# Substitutions in a minibinder against a DUF6966 domain-containing protein

The target was a DUF6966 domain-containing protein from Pseudomonadota.

Target sequence: MDHRVSELATLVQEASDLLRRHSVTFWADWLGDDAARIRQLDFSGIEHLLSAYGGMGSLTDVYICPQSGHAIEAKNVESVNARLGSLLNRMYDGAKQLSREEFAATRRDPAI

Starting binder sequence: DRLEEDFSDLKRYLSAYPGNPEEFFRNMLGSFAYRYERGKLTEEEYERYIRALEEFRRYELERR

Predicted complex (target, then binder):
């Protein structure tokens, strides 16, 4: 298995676990599904992951805090959200790289 | 414009994972309130986001 694929799956699973630990179940479920698909070399998991990056209400708009009903103490909000942000950025970069390479490979071997 | 694009994304997310929409809305409202209290959103941005979320929440409840 390409180590970048297994690294991406690990990052996505770590983010899912972090979100679930803090009771952010919607995005934890989303990312858990993607991690499983990516681990099985199902490339749809990468496109599904990338589709969660966007505007209002997207994955990148998540902020884990007591006011949201998340399981977190106020003193931990900054460090937990910093870790989440780091994971999401690394996931995005890895997913974009693999997506571009898959697109390029498809063009090199067209079905025409 | 921006609001329309936000609705499109929200519809897509909840269609893919319809699970607990109340939790989703509560999380978003709390997140915006926290950021506003910390000076990370202007009052105009905060009011726009809250209005958009309430409109979308109403749409989602009517659909169900």
């Amino acid at each position: 298995m390409d180590h970048r694929v297994s690294e991406l799956a690990t990052l996505v699973q770590e983010a899912s676990d972090l979100l679930r630990r803090h009771s952010v179940t919607f995005w934890a479920d989303w990312l858990g599904d993607d991690a499983a698909r990516i681990r099985q070399l199902d490339f749809s998991g990468i496109e599904h992951l990338l589709s969660a990056y966007g505007g209002m209400g997207s994955l990148t708009d998540v902020y884990i805090c007591p006011q949201s009903g998340h399981a977190i103490e106020a003193k931990n909000v900054e460090s937990v959200n910093a870790r989440l942000g780091s994971l999401l950025n690394r996931m995005y970069d890895g997913a974009k790289q693999l997506s571009r390479e898959e697109f390029a490979a498809t063009r090199r071997d067209p079905a025409i | 414009d921006r609001l329309e694009e936000d609705f499109s994304d929200l519809k897509r997310y909840l269609s893919a994972y319809p699970g607990n929409p109340e939790e989703f809305f509560r999380n978003m409202l709390g997140s915006f309130a926290y950021r506003y209290e910390r000076g990370k959103l202007t009052e105009e941005e905060y009011e726009r986001y809250i209005r958009a979320l309430e409109e979308f929440r109403r749409y989602e409840l009517e659909r169900r």

All structures and binding effects here were computed rather than measured, so they may not hold in an experiment.

## Tyr13Glu

Replacing Tyr13 in the binder's first helix with glutamate gave a predicted loss against the starting design. The substitution traded a large aromatic ring for a negative charge, but neither binder could be placed reliably on the target, so no particular contact could be blamed. The starting design was retained.

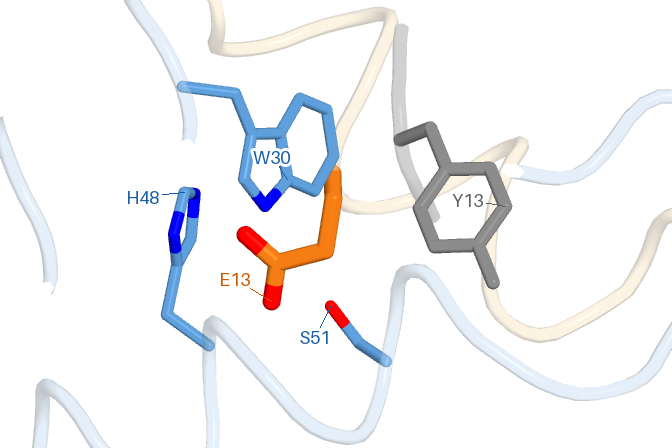
Tyr13Glu near target Trp30, His48 and Ser51, with the old binder overlaid on the new pose, the old side chain in gray, the new one in orange and target residues in blue. Here and below, any dashes link polar atoms that lie close in one sampled model; a bond that most other predictions lack is treated as absent in the text.

## Phe32Tyr

With Phe32Tyr, in the second helix, predicted affinity rose sharply. Whereas the phenylalanine version had no dependable placement, Tyr32 lay against target Met56 and Asp61 and formed a hydrogen bond with Asp61.

Tyrosine keeps the ring and adds a hydroxyl, a combination that suits a greasy methionine beside a carboxylate. That directional bond probably helped settle the binder into one orientation. This mutant became the best design so far.

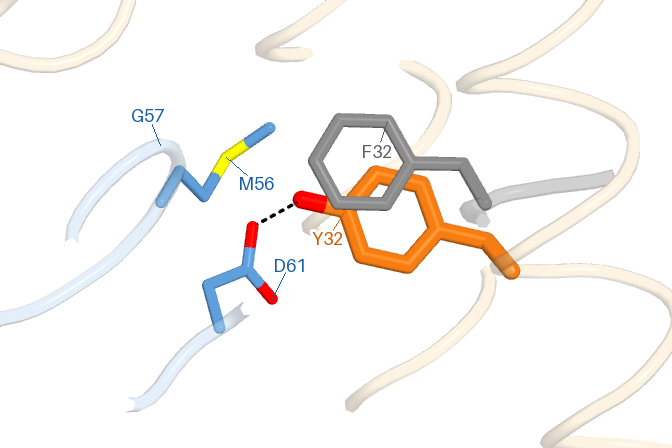
Phe32Tyr with target Met56, Gly57 and Asp61.

## Arg12Gln/Ala52Leu

The double mutant Arg12Gln/Ala52Leu was about level with the best design so far by the score. In the first helix, Gln12 only grazed target Trp30 and Ser51, as arginine had. In the third, Leu52 met target Met56, just as alanine had, while binder Leu10 lost its contact with target Gly57. Neither new side chain found a new partner, and the pair was not carried forward.

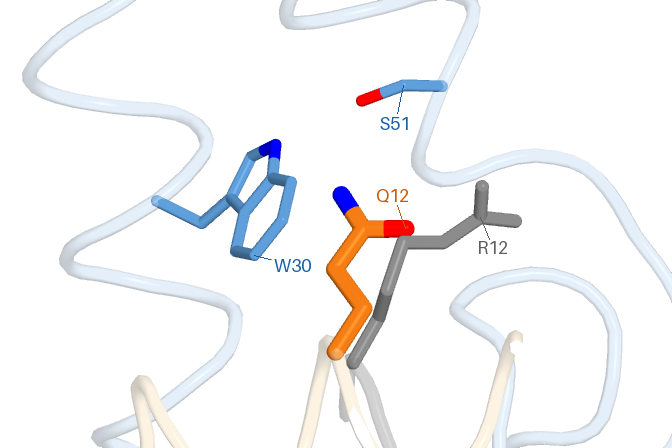
Arg12Gln beside target Trp30 and Ser51, with the old binder superimposed on the new pose.

## Ala52Tyr/Leu53Trp

Predicted affinity was essentially unchanged by Ala52Tyr/Leu53Trp. Both third-helix positions still touched target Met56, and Trp53 also reached target Gly57. Binder Met28 picked up target Asp61, but binder Leu10 no longer rested against Met56. The larger rings seem to have redistributed the packing around the methionine without improving it, and neither was kept.

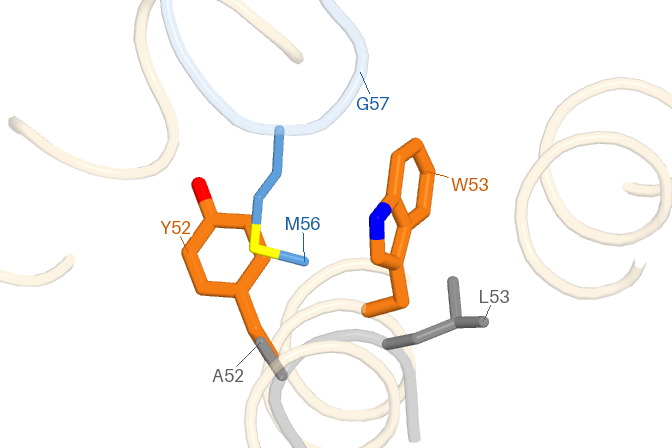
Ala52Tyr/Leu53Trp with target Met56 and Gly57.

## Asn20Arg/Tyr49Lys

The calculation favored Asn20Arg/Tyr49Lys. Position 20, in a binder loop, had no lasting contact with the target before or after, and position 49, in the third helix, only brushed target Met56 as either tyrosine or lysine.

The contacts did not explain the gain. Both substitutions added positive charge, which might suit a target with many acidic residues, but neither was tested alone. Both joined Tyr32 in the best design so far.

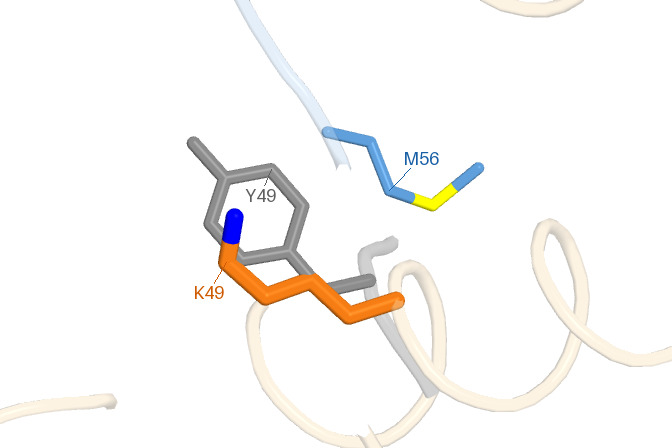
Tyr49Lys next to target Met56.

## Tyr13Asn

Tyr13Asn was inferior by the score. In the best design so far, Tyr13 sat among target Phe26, Trp27, Trp30, Ala52, Gly57 and Ser58 and hydrogen-bonded to the target backbone at Ser51 and Ala52. Asparagine reached only Gly57 and the backbone of target Met56, where it made a hydrogen bond.

Binder Arg12 also lost its hydrogen bonding to target Ser51. A small amide apparently could not replace a ring nestled among aromatic side chains, so tyrosine stayed.

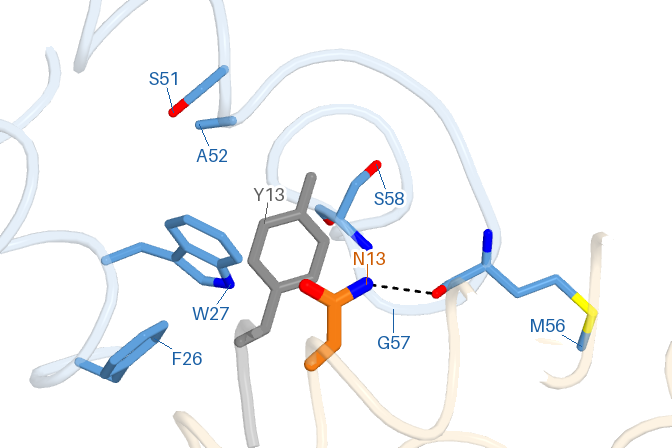
Tyr13Asn among target Phe26, Trp27, Ser51, Ala52, Met56, Gly57 and Ser58.

## Arg63Asn

Arg63Asn, near the end of the third helix, produced a predicted gain. Neither side chain held a contact with the target, and the differences appeared in the first helix. Binder Asp9 gained a hydrogen bond to the backbone of target Gly55 and settled against target Gly57 and Ser58. Meanwhile, binder Arg12 and Tyr13 each gave up a hydrogen bond to target Ser51, and Tyr13 left target Trp30.

The effect was presumably indirect, perhaps a closer seating against the target's glycine-rich loop. Asn63 was carried forward.

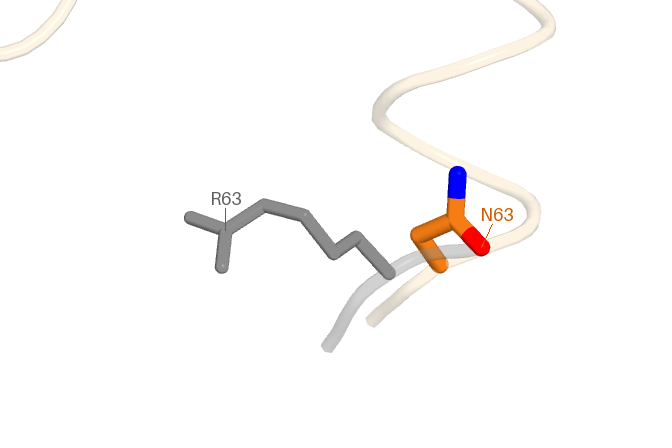
Arg63Asn, with no target residue near enough to be drawn.

## Met28Leu

Predicted affinity fell steeply with Met28Leu, in the second helix. Methionine had only skimmed target Gly57 and Asp61, whereas leucine made firmer contact with Gly57. However, binder Asp9 came away from target Gly57 and Ser58, and the backbone hydrogen bond between binder Leu10 and target Met56 disappeared. Branched leucine may have fitted less easily beside the loop than flexible methionine, which was retained.

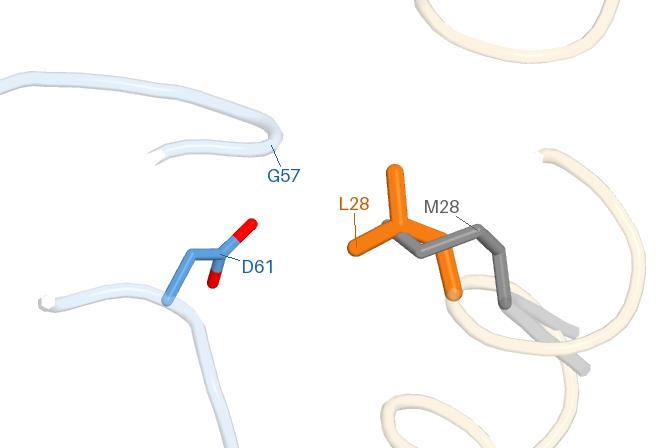
Met28Leu with target Gly57 and Asp61.

## Tyr13Ile

Tyr13Ile was strongly disfavored by the calculation and was dropped. The tyrosine had been touching target Phe26, Trp27 and Gly57; isoleucine kept the latter two and added Ser58, but missed Phe26. Binder Tyr17 and Pro18 met Phe26 instead, while binder Asp9 lost its hold on target Gly55, Gly57 and Ser58. Hydrophobicity alone seemed insufficient here, suggesting that the reach and flat shape of the ring mattered.

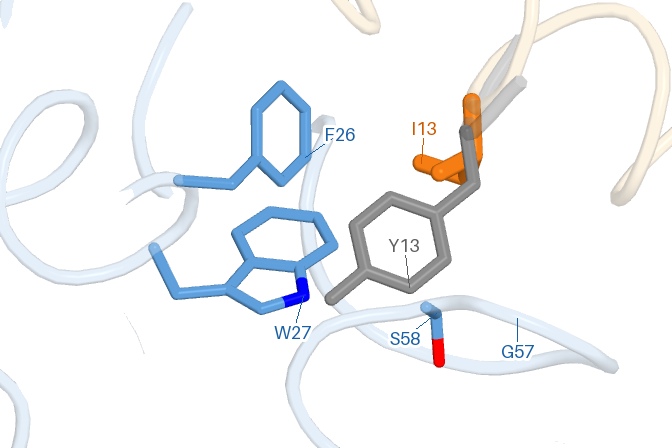
Tyr13Ile with target Phe26, Trp27, Gly57 and Ser58, the old binder overlaid on the new pose.

## Leu10Ala

A large predicted loss followed Leu10Ala, in the first helix. Leucine had covered target Met56 and Gly57 while its main chain hydrogen-bonded to that of Met56. Alanine kept only the packing against Met56, and neighboring Asp9 lost its bond to target Gly55.

Alanine has the same backbone groups as leucine, so the larger side chain probably served to hold them in position. Leu10 stayed.

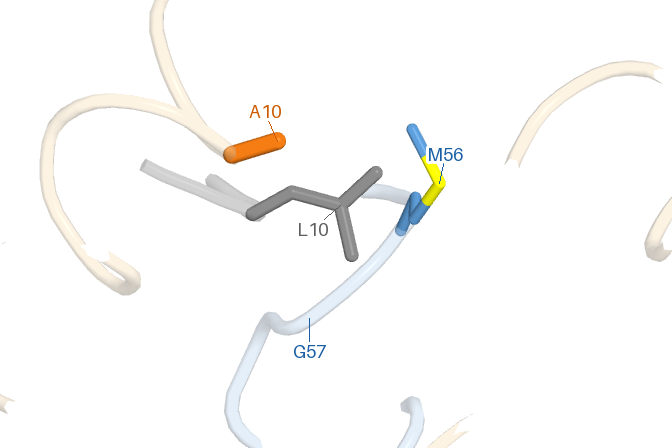
Leu10Ala beside target Met56 and Gly57.

## Asp6Tyr

The Asp6Tyr mutant was far inferior by the score. Asp6, in the first helix, had no persistent partner on the target, whereas tyrosine reached target Met56. The binder shifted, bringing its Met28 against target Met56 and Gly57 and breaking the contacts of its Asp9 with target Gly55, Gly57 and Ser58. Making room for the ring likely cost more than the added contact returned, and it was discarded.

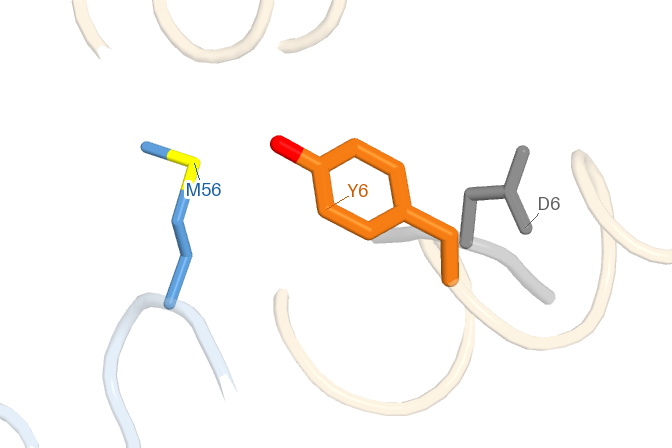
Asp6Tyr next to target Met56.

## Leu10Asn

Leu10Asn made predicted affinity fall a long way. Asparagine hydrogen-bonded to the backbone of target Met56 but lacked leucine's packing against Met56 and Gly57. The binder moved, its Asp9 leaving target Gly57 and Ser58 and its Arg12 leaving target Trp30. Together with the alanine result, this suggested that position 10 needed nonpolar bulk, and leucine was again retained.

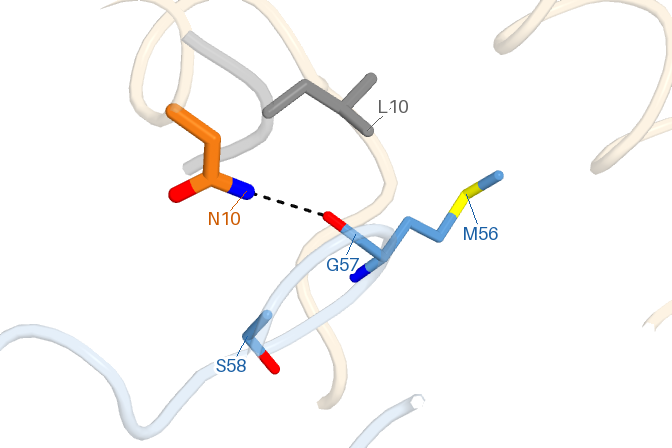
Leu10Asn with target Met56, Gly57 and Ser58, the old binder superimposed on the new pose.

## Leu53Met

The calculation heavily disfavored Leu53Met. Methionine pressed against target Met56, which leucine had touched only lightly in the best design so far. Binder Arg12 and Tyr13 recovered hydrogen bonds to target Ser51, but binder Asp9 lost its grip on the glycine-rich loop.

Size alone was an unlikely cause, since tryptophan had been tolerated here in an earlier double mutant. The altered seating of the first helix may have mattered more. The substitution was not kept.

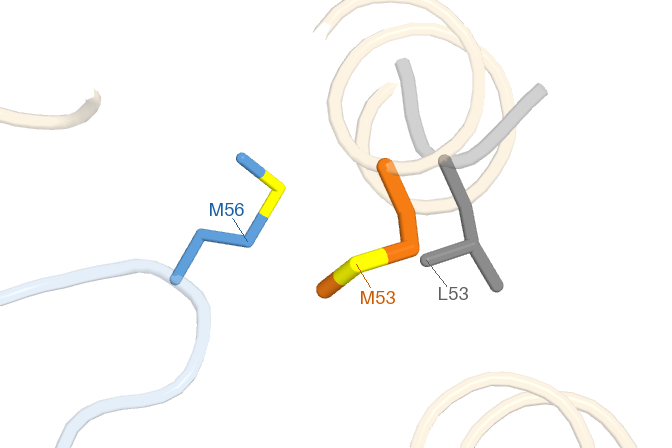
Leu53Met with target Met56.

## Ala16Leu

Ala16Leu, in the first helix, brought a predicted loss. Alanine had rested on target Phe26, and leucine extended that contact to target Trp30. Further back along the helix, Asp9 separated from target Gly57 and Ser58, and Leu10 lost its backbone bond to target Met56. Leucine generally suits aromatic surfaces, but here its bulk may have nudged the helix out of register with the loop. Alanine remained.

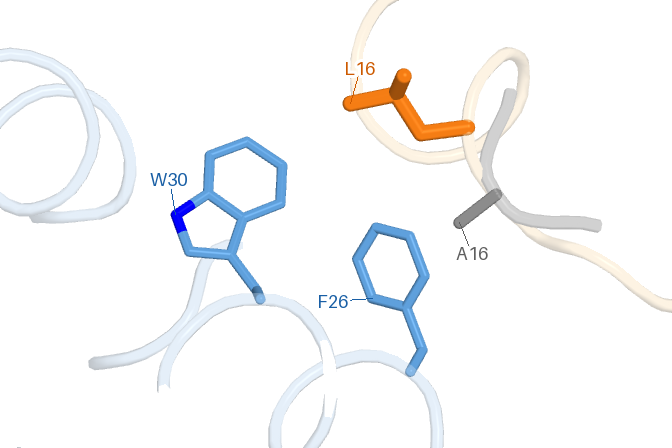
Ala16Leu near target Phe26 and Trp30, with the old binder overlaid on the new pose.

## Tyr32Arg

By the score, Tyr32Arg was greatly inferior to the best design so far. Arginine formed a salt bridge with target Asp61, replacing tyrosine's hydrogen bond, but did not reproduce the ring's packing against target Met56 and Asp61. The pose changed, and binder Asp9 and Leu10 lost interactions with the loop. Charge pairing apparently could not make up for the missing ring, so Tyr32 was kept.

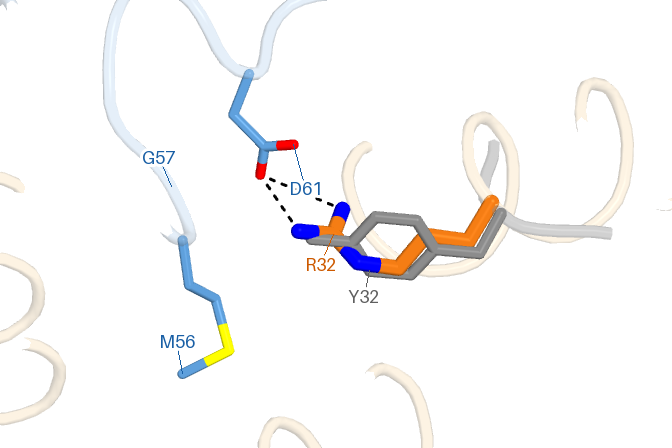
Tyr32Arg with target Met56, Gly57 and Asp61.

## Glu45Gln/Ala52Val

Glu45Gln/Ala52Val, both in the third helix, gave a large predicted loss. Position 45 had no stable target contact in either form, and Val52 touched target Met56 as alanine had. Even so, binder Leu10 lost its backbone bond to Met56 and its contact with target Gly57, and binder Asp9 left target Ser58.

Beta-branched valine is less comfortable in a helix than alanine, but removing the glutamate's charge could also have contributed. The effects could not be separated, and neither substitution was adopted.

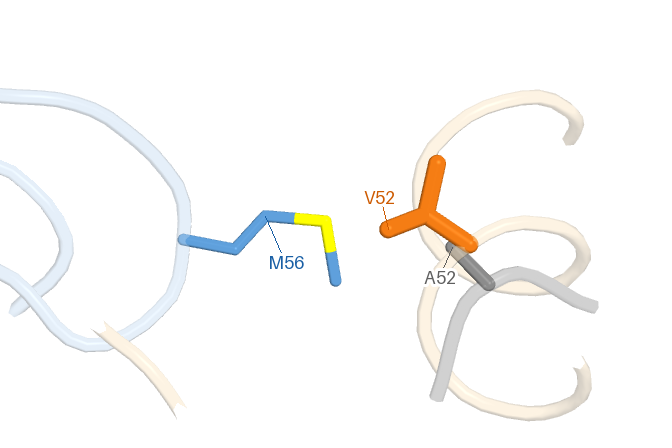
Ala52Val beside target Met56.

## Tyr13Ala

With Tyr13Ala, predicted affinity fell sharply. Alanine still met target Gly57 but could not reach target Phe26 or Trp27, and binder Asp9 and Leu10 again lost interactions with the loop. As with the other replacements at this position, removing the aromatic ring was the likeliest cause. The tyrosine was left in place.

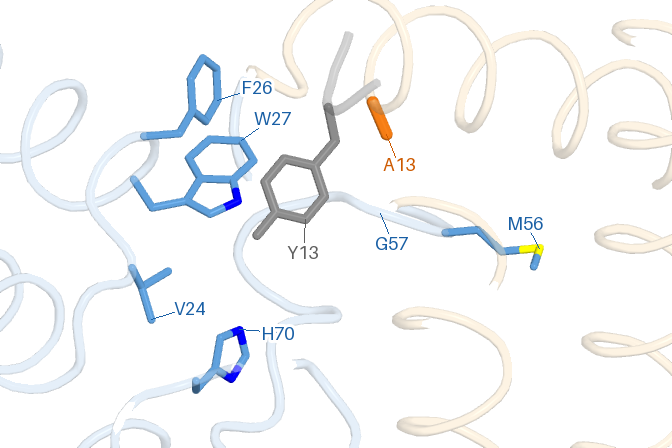
Tyr13Ala with target Val24, Phe26, Trp27, Met56, Gly57 and His70.

## Asn20Arg/Phe32Tyr/Tyr49Lys/Arg63Asn

The best design overall carried Asn20Arg/Phe32Tyr/Tyr49Lys/Arg63Asn. It was far superior to the starting design by the score, and its interface was modelled with confidence.

Final binder sequence: DRLEEDFSDLKRYLSAYPGRPEEFFRNMLGSYAYRYERGKLTEEEYERKIRALEEFRRYELENR

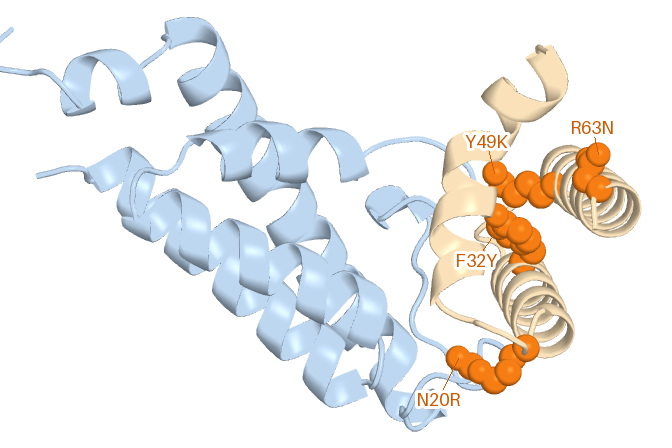
The whole final complex, with the target in pale blue, the binder in pale orange and the side chains of Asn20Arg/Phe32Tyr/Tyr49Lys/Arg63Asn as orange spheres.

## What the predictions favored for this target

The predictions favored a binder that surrounded target Met56 and followed the exposed backbone from Gly55 to Ser58. In the first helix, that meant a bulky nonpolar leucine at position 10, an aromatic tyrosine at 13 against target Phe26 and Trp27, and a small alanine at 16. Binder Asp9 hydrogen-bonded to the backbone of target Gly55, and binder Arg12 met target Trp30 and Ser51.

In the second helix, the clearest preference was for tyrosine at position 32, offering both a ring for target Met56 and a hydroxyl for target Asp61. Flexible methionine was preferred to leucine at 28. Binder Arg35 formed a salt bridge with Asp61, binder Asn27 bonded to the backbone of target Ser68, and binder Tyr34 lay against target Tyr63, Cys65, Gln67 and Val77, although these binder positions were never varied. From the third helix, Lys49 and Ala52 also touched Met56, and larger residues at 52 and 53 brought no predicted gain in the combinations tried.

The predictions argued against replacing Leu10, Tyr13 or Tyr32 with any of the alternatives tested, and against adding bulk at positions 6 and 16. An extra local contact was repeatedly disfavored when it came with a poorer fit of binder Asp9 or Leu10 against the target's glycine-rich loop.